User: The target is a Kazal-like domain-containing protein from Bradyrhizobium.

Target sequence: MRKGLFVAITFALGLATMLPGSAGAVGPGRTCGGIAGITCNAGLYCDFPAGQCGRFDMTGVCRRKPTICRRIYMPVCGCNDHTFGNDCERQAAGVSLLHQGRCWFQ

Starting nanobody, numbered sequentially: QVQLVESGGRLVQTGGSLRLSCAASGDTSSIILAGWFRQAPGKEREFVAAIKWNSGKTYYADSVAGRFTISRDNAKNTVALQMNSLKPEDTAIYYCAAIALLSGTDEEEYWGQGTQVTVSS

Reply: All structures and outcomes here are computed rather than measured, with designs compared by their predicted interfaces.

User: What do Y59→R and I99→V do? Binder Y59 hydrogen-bonds to target D81 and rests against it and F105, while binder I99 touches target H99 and W104.

Reply: This variant scores below the starting design. The pose shifts: R59 keeps target F105 but bonds to the W104 backbone instead of D81, and binder K57 loses its salt bridge to D81. V99 keeps the same partners, so the weakened hold on D81 may be the cost.

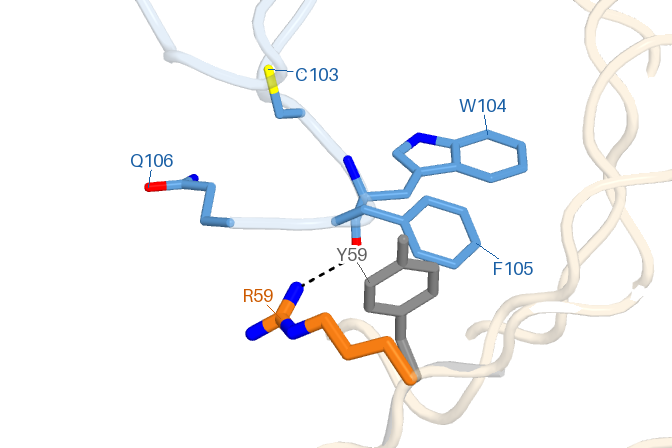
Y59→R near target W104 and F105, with the old binder overlaid on the new pose, old side chain gray, new orange and target blue. Only one of the repeated predictions is pictured each time, with dashes for its possible hydrogen bonds; the text goes by what most predictions agree on, which may be fewer bonds.

User: What about L33→G, Y59→W and I99→V? Binder L33 lies against target W104.

Reply: The result is far below the start, with no reliable pose predicted. Glycine removes a hydrophobic contact with target W104, a plausible cost, though three swaps share the blame.

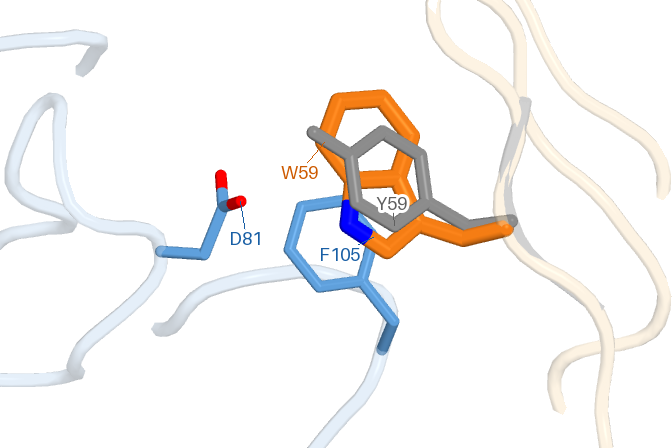
Y59→W overlaid on the earlier pose, beside target D81 and F105.

User: Next are N54→Q, S55→D and G56→M in CDR2. Binder N54's backbone bonds to target R55, S55 grazes that arginine, and G56 has no stable contact.

Reply: It scores level with the start, which stays the best design so far. Q54 bonds to target Q52 instead, D55 leans on R55 without a salt bridge, and M56 finds no partner. This edge seems tolerant.

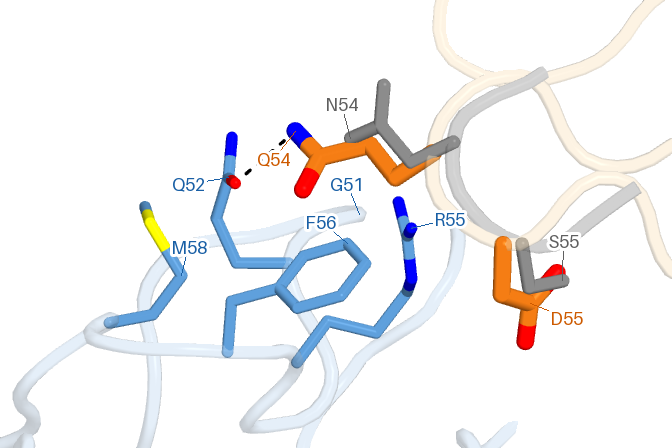
N54→Q and S55→D near target Q52 and R55.

User: And L101→R with G104→Y in CDR3? Binder L101 touches target A50, while G104 makes no lasting contact.

Reply: This pair scores above the start and becomes the best design so far. R101 still touches target A50, Y104 has no settled partner, and binder E109 loses its hydrogen bond to target W104. These contacts don't explain the gain.

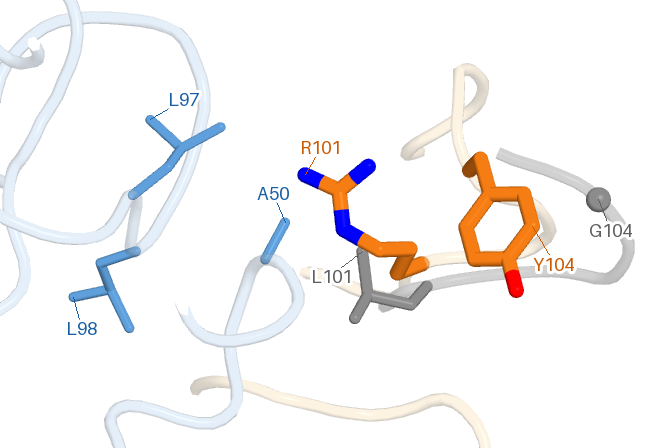
L101→R and G104→Y, with target A50, L97 and L98.

User: Building on that, how do A97→I and E109→Q fare? Both binder residues sit against target W104.

Reply: They score far below the best design so far, and the model cannot place the binder confidently. Branched isoleucine may crowd the tryptophan where alanine fits, but the lost charge could also matter.

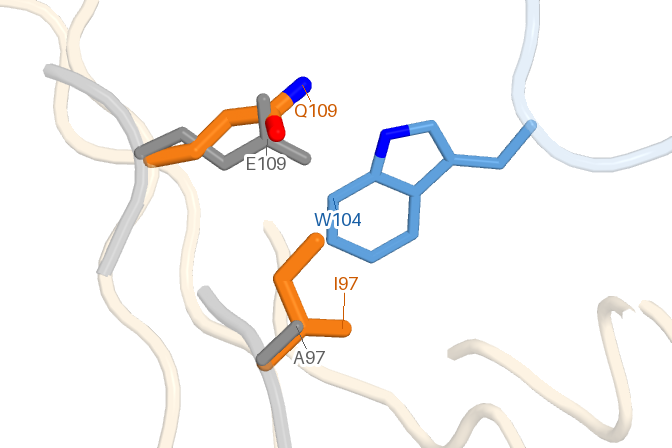
A97→I and E109→Q overlaid on the earlier pose, around target W104.

User: What about G35→W and Y59→H? Binder G35 only brushes target W104, and Y59 contacts target D81 and F105.

Reply: The variant scores far below the best design so far, without a dependable pose. A bulky ring at binder position 35 may take space that target W104 needs.

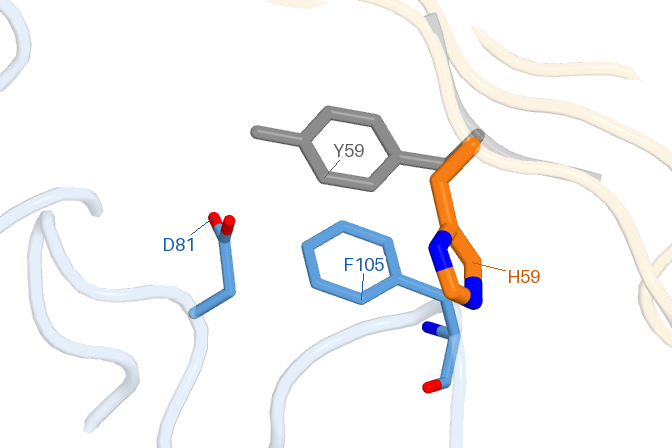
Y59→H overlaid on the earlier pose, beside target D81 and F105.

User: And L33→I with G35→N, two binder positions bordering target W104?

Reply: Again the score is far below, and the pose is uncertain. Even modest changes in shape may disturb the tryptophan's pocket, though neither swap is tested alone.

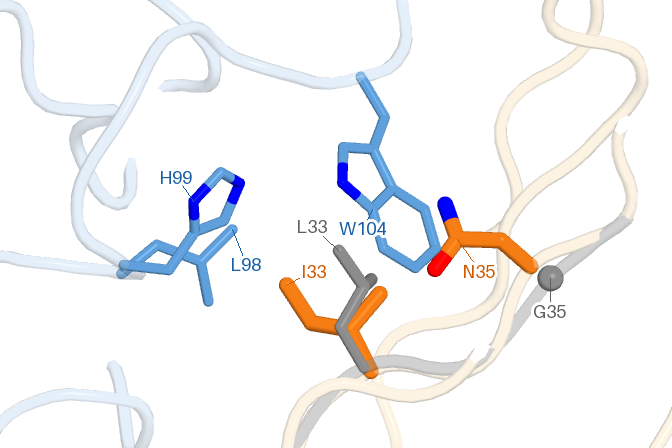
L33→I and G35→N overlaid on the earlier pose, near target L98, H99 and W104.

User: What happens with G35→R, beside target W104, and Y59→P, at target D81 and F105?

Reply: These also land far below the best design so far, with no trustworthy pose. Arginine would bring bulk and charge into a hydrophobic pocket, while proline removes an aromatic contact and could distort the binder's strand.

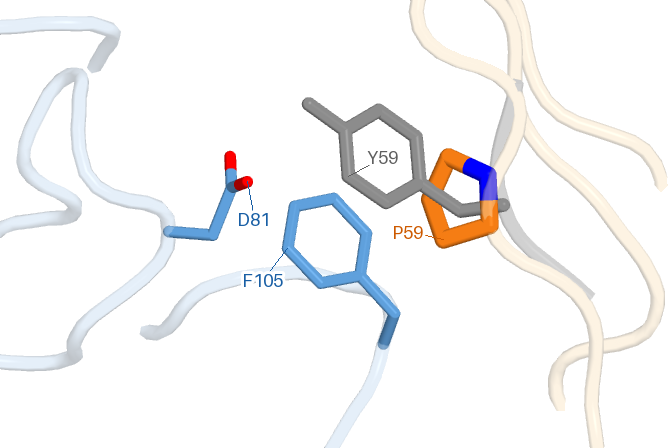
Y59→P overlaid on the earlier pose, beside target D81 and F105.

User: How about I32→T and I99→K? Binder I32 touches target G51, and I99 lies against target H99 and W104.

Reply: This variant scores above the best design so far and replaces it. Both new residues keep the old partners, but binder Y104 now meets target D47 and F48 and bonds to the D47 backbone. The swaps may help CDR3 seat that tyrosine, though their shares can't be separated.

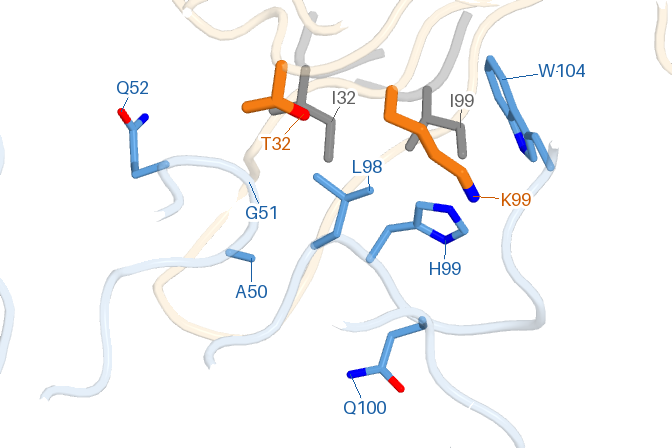
I32→T and I99→K near target G51, H99 and W104.

User: Next come T32→V, S55→G and Y104→S. Binder T32 touches target G51, and S55 skims target R55. Binder Y104 lies on target D47, F48 and P49 and bonds to the backbones of D47, A50 and V61.

Reply: The score falls below the best design so far. V32 keeps target G51, but G55 and S104 hold no stable contacts. Losing the tyrosine's broad footprint is the likeliest cause, even though binder E109 regains contact with target W104.

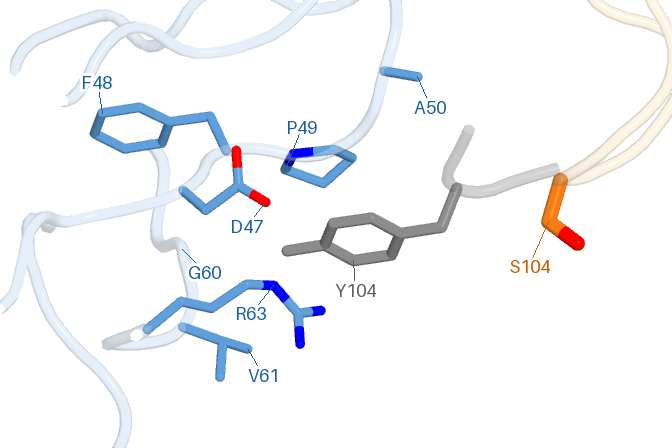
Y104→S near target D47, F48, P49, A50 and V61.

User: What about Y59→W with S103→A? Binder Y59 bonds to target D81 and touches F105, while S103 grazes target A50.

Reply: It scores below the best design so far. W59 still touches target D81 and F105 but makes no hydrogen bond, and A103 stays marginal. The larger ring may fit less well, or the serine may help shape CDR3.

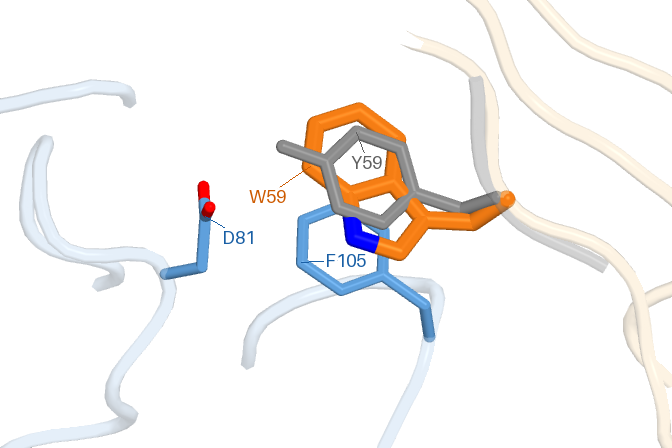
Y59→W beside target D81 and F105.

User: And G35→R with Y104→V? The binder's glycine borders target W104, and its tyrosine covers target D47 to P49.

Reply: Together they score far below the best design so far, leaving no credible pose. Arginine probably crowds the pocket, while valine lacks the tyrosine's reach and hydroxyl.

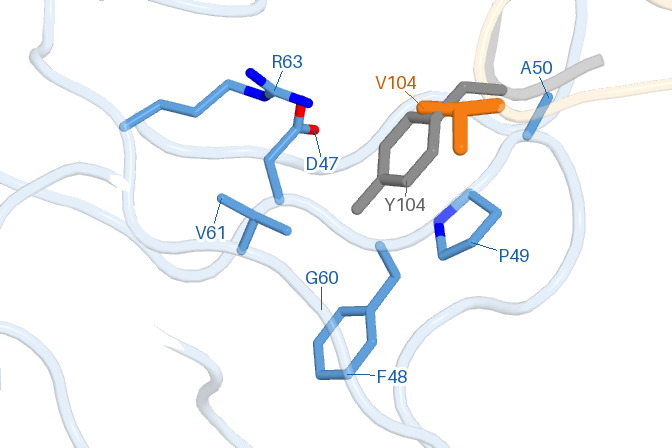
Y104→V overlaid on the earlier pose, near target D47, F48, P49 and V61.

User: What do T32→A and G35→Y do, where the binder touches target G51 and skirts W104?

Reply: This variant scores far below as well, its placement unresolved. Added bulk at binder position 35 is the stronger suspect, since position 32 keeps its contact as isoleucine, threonine or valine.

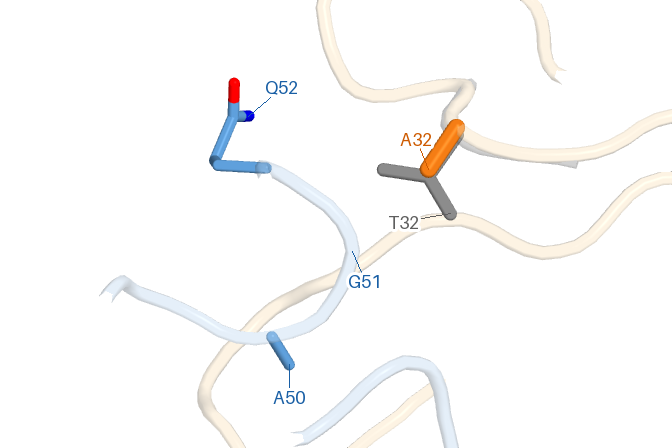
T32→A overlaid on the earlier pose, near target A50, G51 and Q52.

User: How about G35→L, N54→R and R101→V? Binder G35 borders target W104, N54 bonds to target Q52 and R55, and R101 touches target P49 and A50.

Reply: The trio scores far below the best design so far, with no convincing pose. Every replacement of binder G35 has gone this way, always alongside other swaps, which suggests there is no room for a side chain.

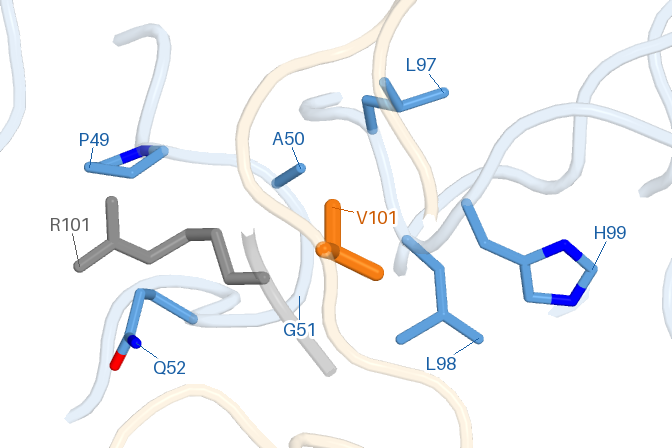
R101→V overlaid on the earlier pose, near target P49 and A50.

User: Next are S55→T, K99→H and E107→T. Binder S55 grazes target R55, and K99 touches target H99 and W104. Binder E107 contacts target H99 and Q100, bonding to the Q100 backbone.

Reply: This one scores above the best design so far, and all three swaps are kept. T55 rests on target R55, and binder H99 hydrogen-bonds to target H99 and W104. T107 bonds to both backbone and side chain of target Q100, which binder D106 also engages. Shorter polar residues appear to fit this strand closely, perhaps outweighing binder K57's lost salt bridge to D81.

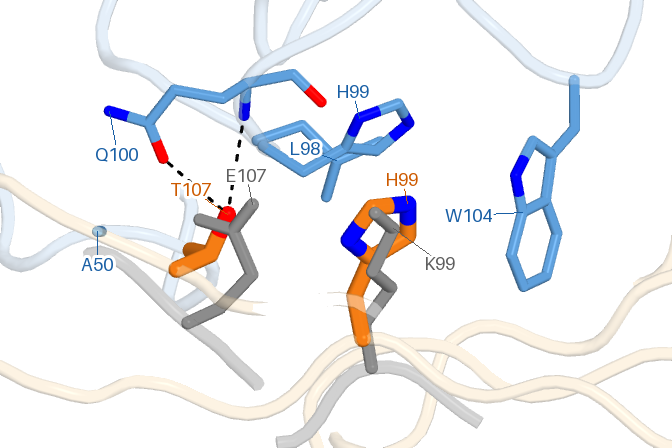
K99→H and E107→T near target H99, Q100 and W104.

User: What about Y59→N and H99→V? They replace the binder residues bonding to target D81 and to target H99 and W104, respectively.

Reply: The variant scores about even with the best design so far, which stands. N59 touches only target F105, and V99 keeps its neighbors without the hydrogen bonds. Those bonds seem dispensable, perhaps because binder E109 now bonds to target W104.

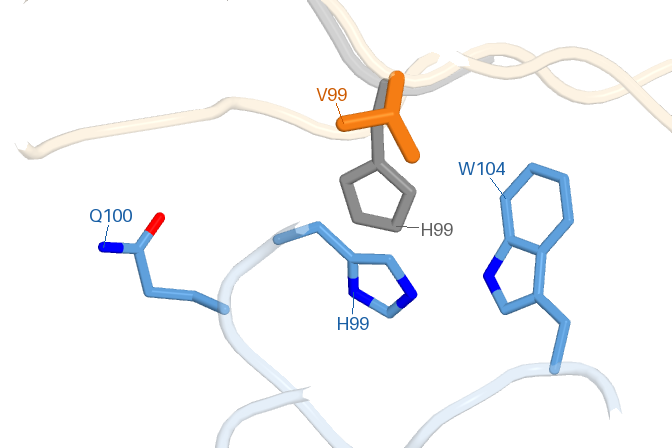
H99→V near target H99, Q100 and W104.

User: And Y59→F with D106→I? Binder Y59 bonds to target D81, and D106 to target Q100.

Reply: It scores on a par with the best design so far, so neither swap is kept. F59 still touches target D81 and F105, while I106 only brushes target A50 and Q100. Binder H99 loses its bond to target W104, but binder K57 regains its salt bridge to D81, possibly offsetting the losses.

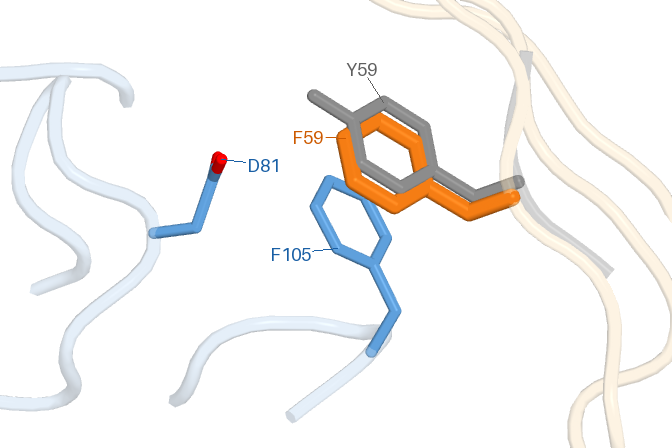
Y59→F beside target D81 and F105.

User: Which design comes out best, and what does this target want?

Reply: The best carries I32→T, S55→T, I99→H, L101→R, G104→Y and E107→T. It scores far above the start, with a confidently predicted interface.

Final sequence: QVQLVESGGRLVQTGGSLRLSCAASGDTSSITLAGWFRQAPGKEREFVAAIKWNTGKTYYADSVAGRFTISRDNAKNTVALQMNSLKPEDTAIYYCAAHARLSYTDTEEYWGQGTQVTVSS

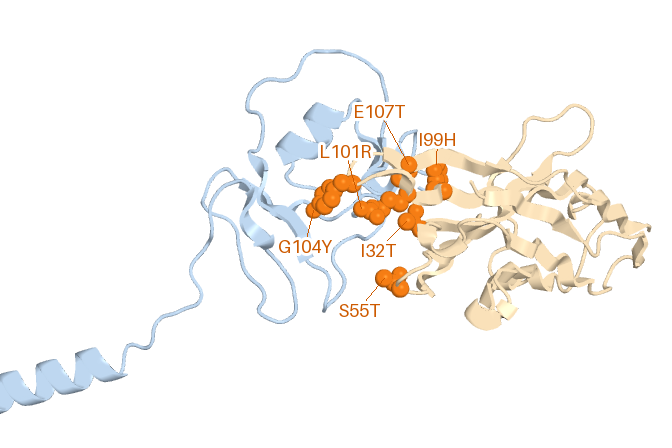
The final complex, target pale blue and binder pale orange, with side chains changed from the start as orange spheres.

The predictions favor a snug hydrophobic pocket for target W104 and F105, built from binder L33, F37, F47, A50 and A97, with G35 apparently leaving room. Binder K52 supplies a positive charge for target D81. Nearby, tyrosine or phenylalanine suits binder position 59, and asparagine is tolerated.

In CDR3, they favor tyrosine at 104 along target D47 to A50, arginine at 101 against target P49 and A50, and compact polar residues such as H99 and T107 facing target H99 and Q100. Threonines at binder positions 32 and 55 meet target G51 and R55, where the fit seems more forgiving.

Although these swaps all come in combinations, the predictions argue against any side chain at binder position 35, added bulk at 97, replacing L33, shrinking Y104, and arginine, tryptophan, histidine or proline at 59.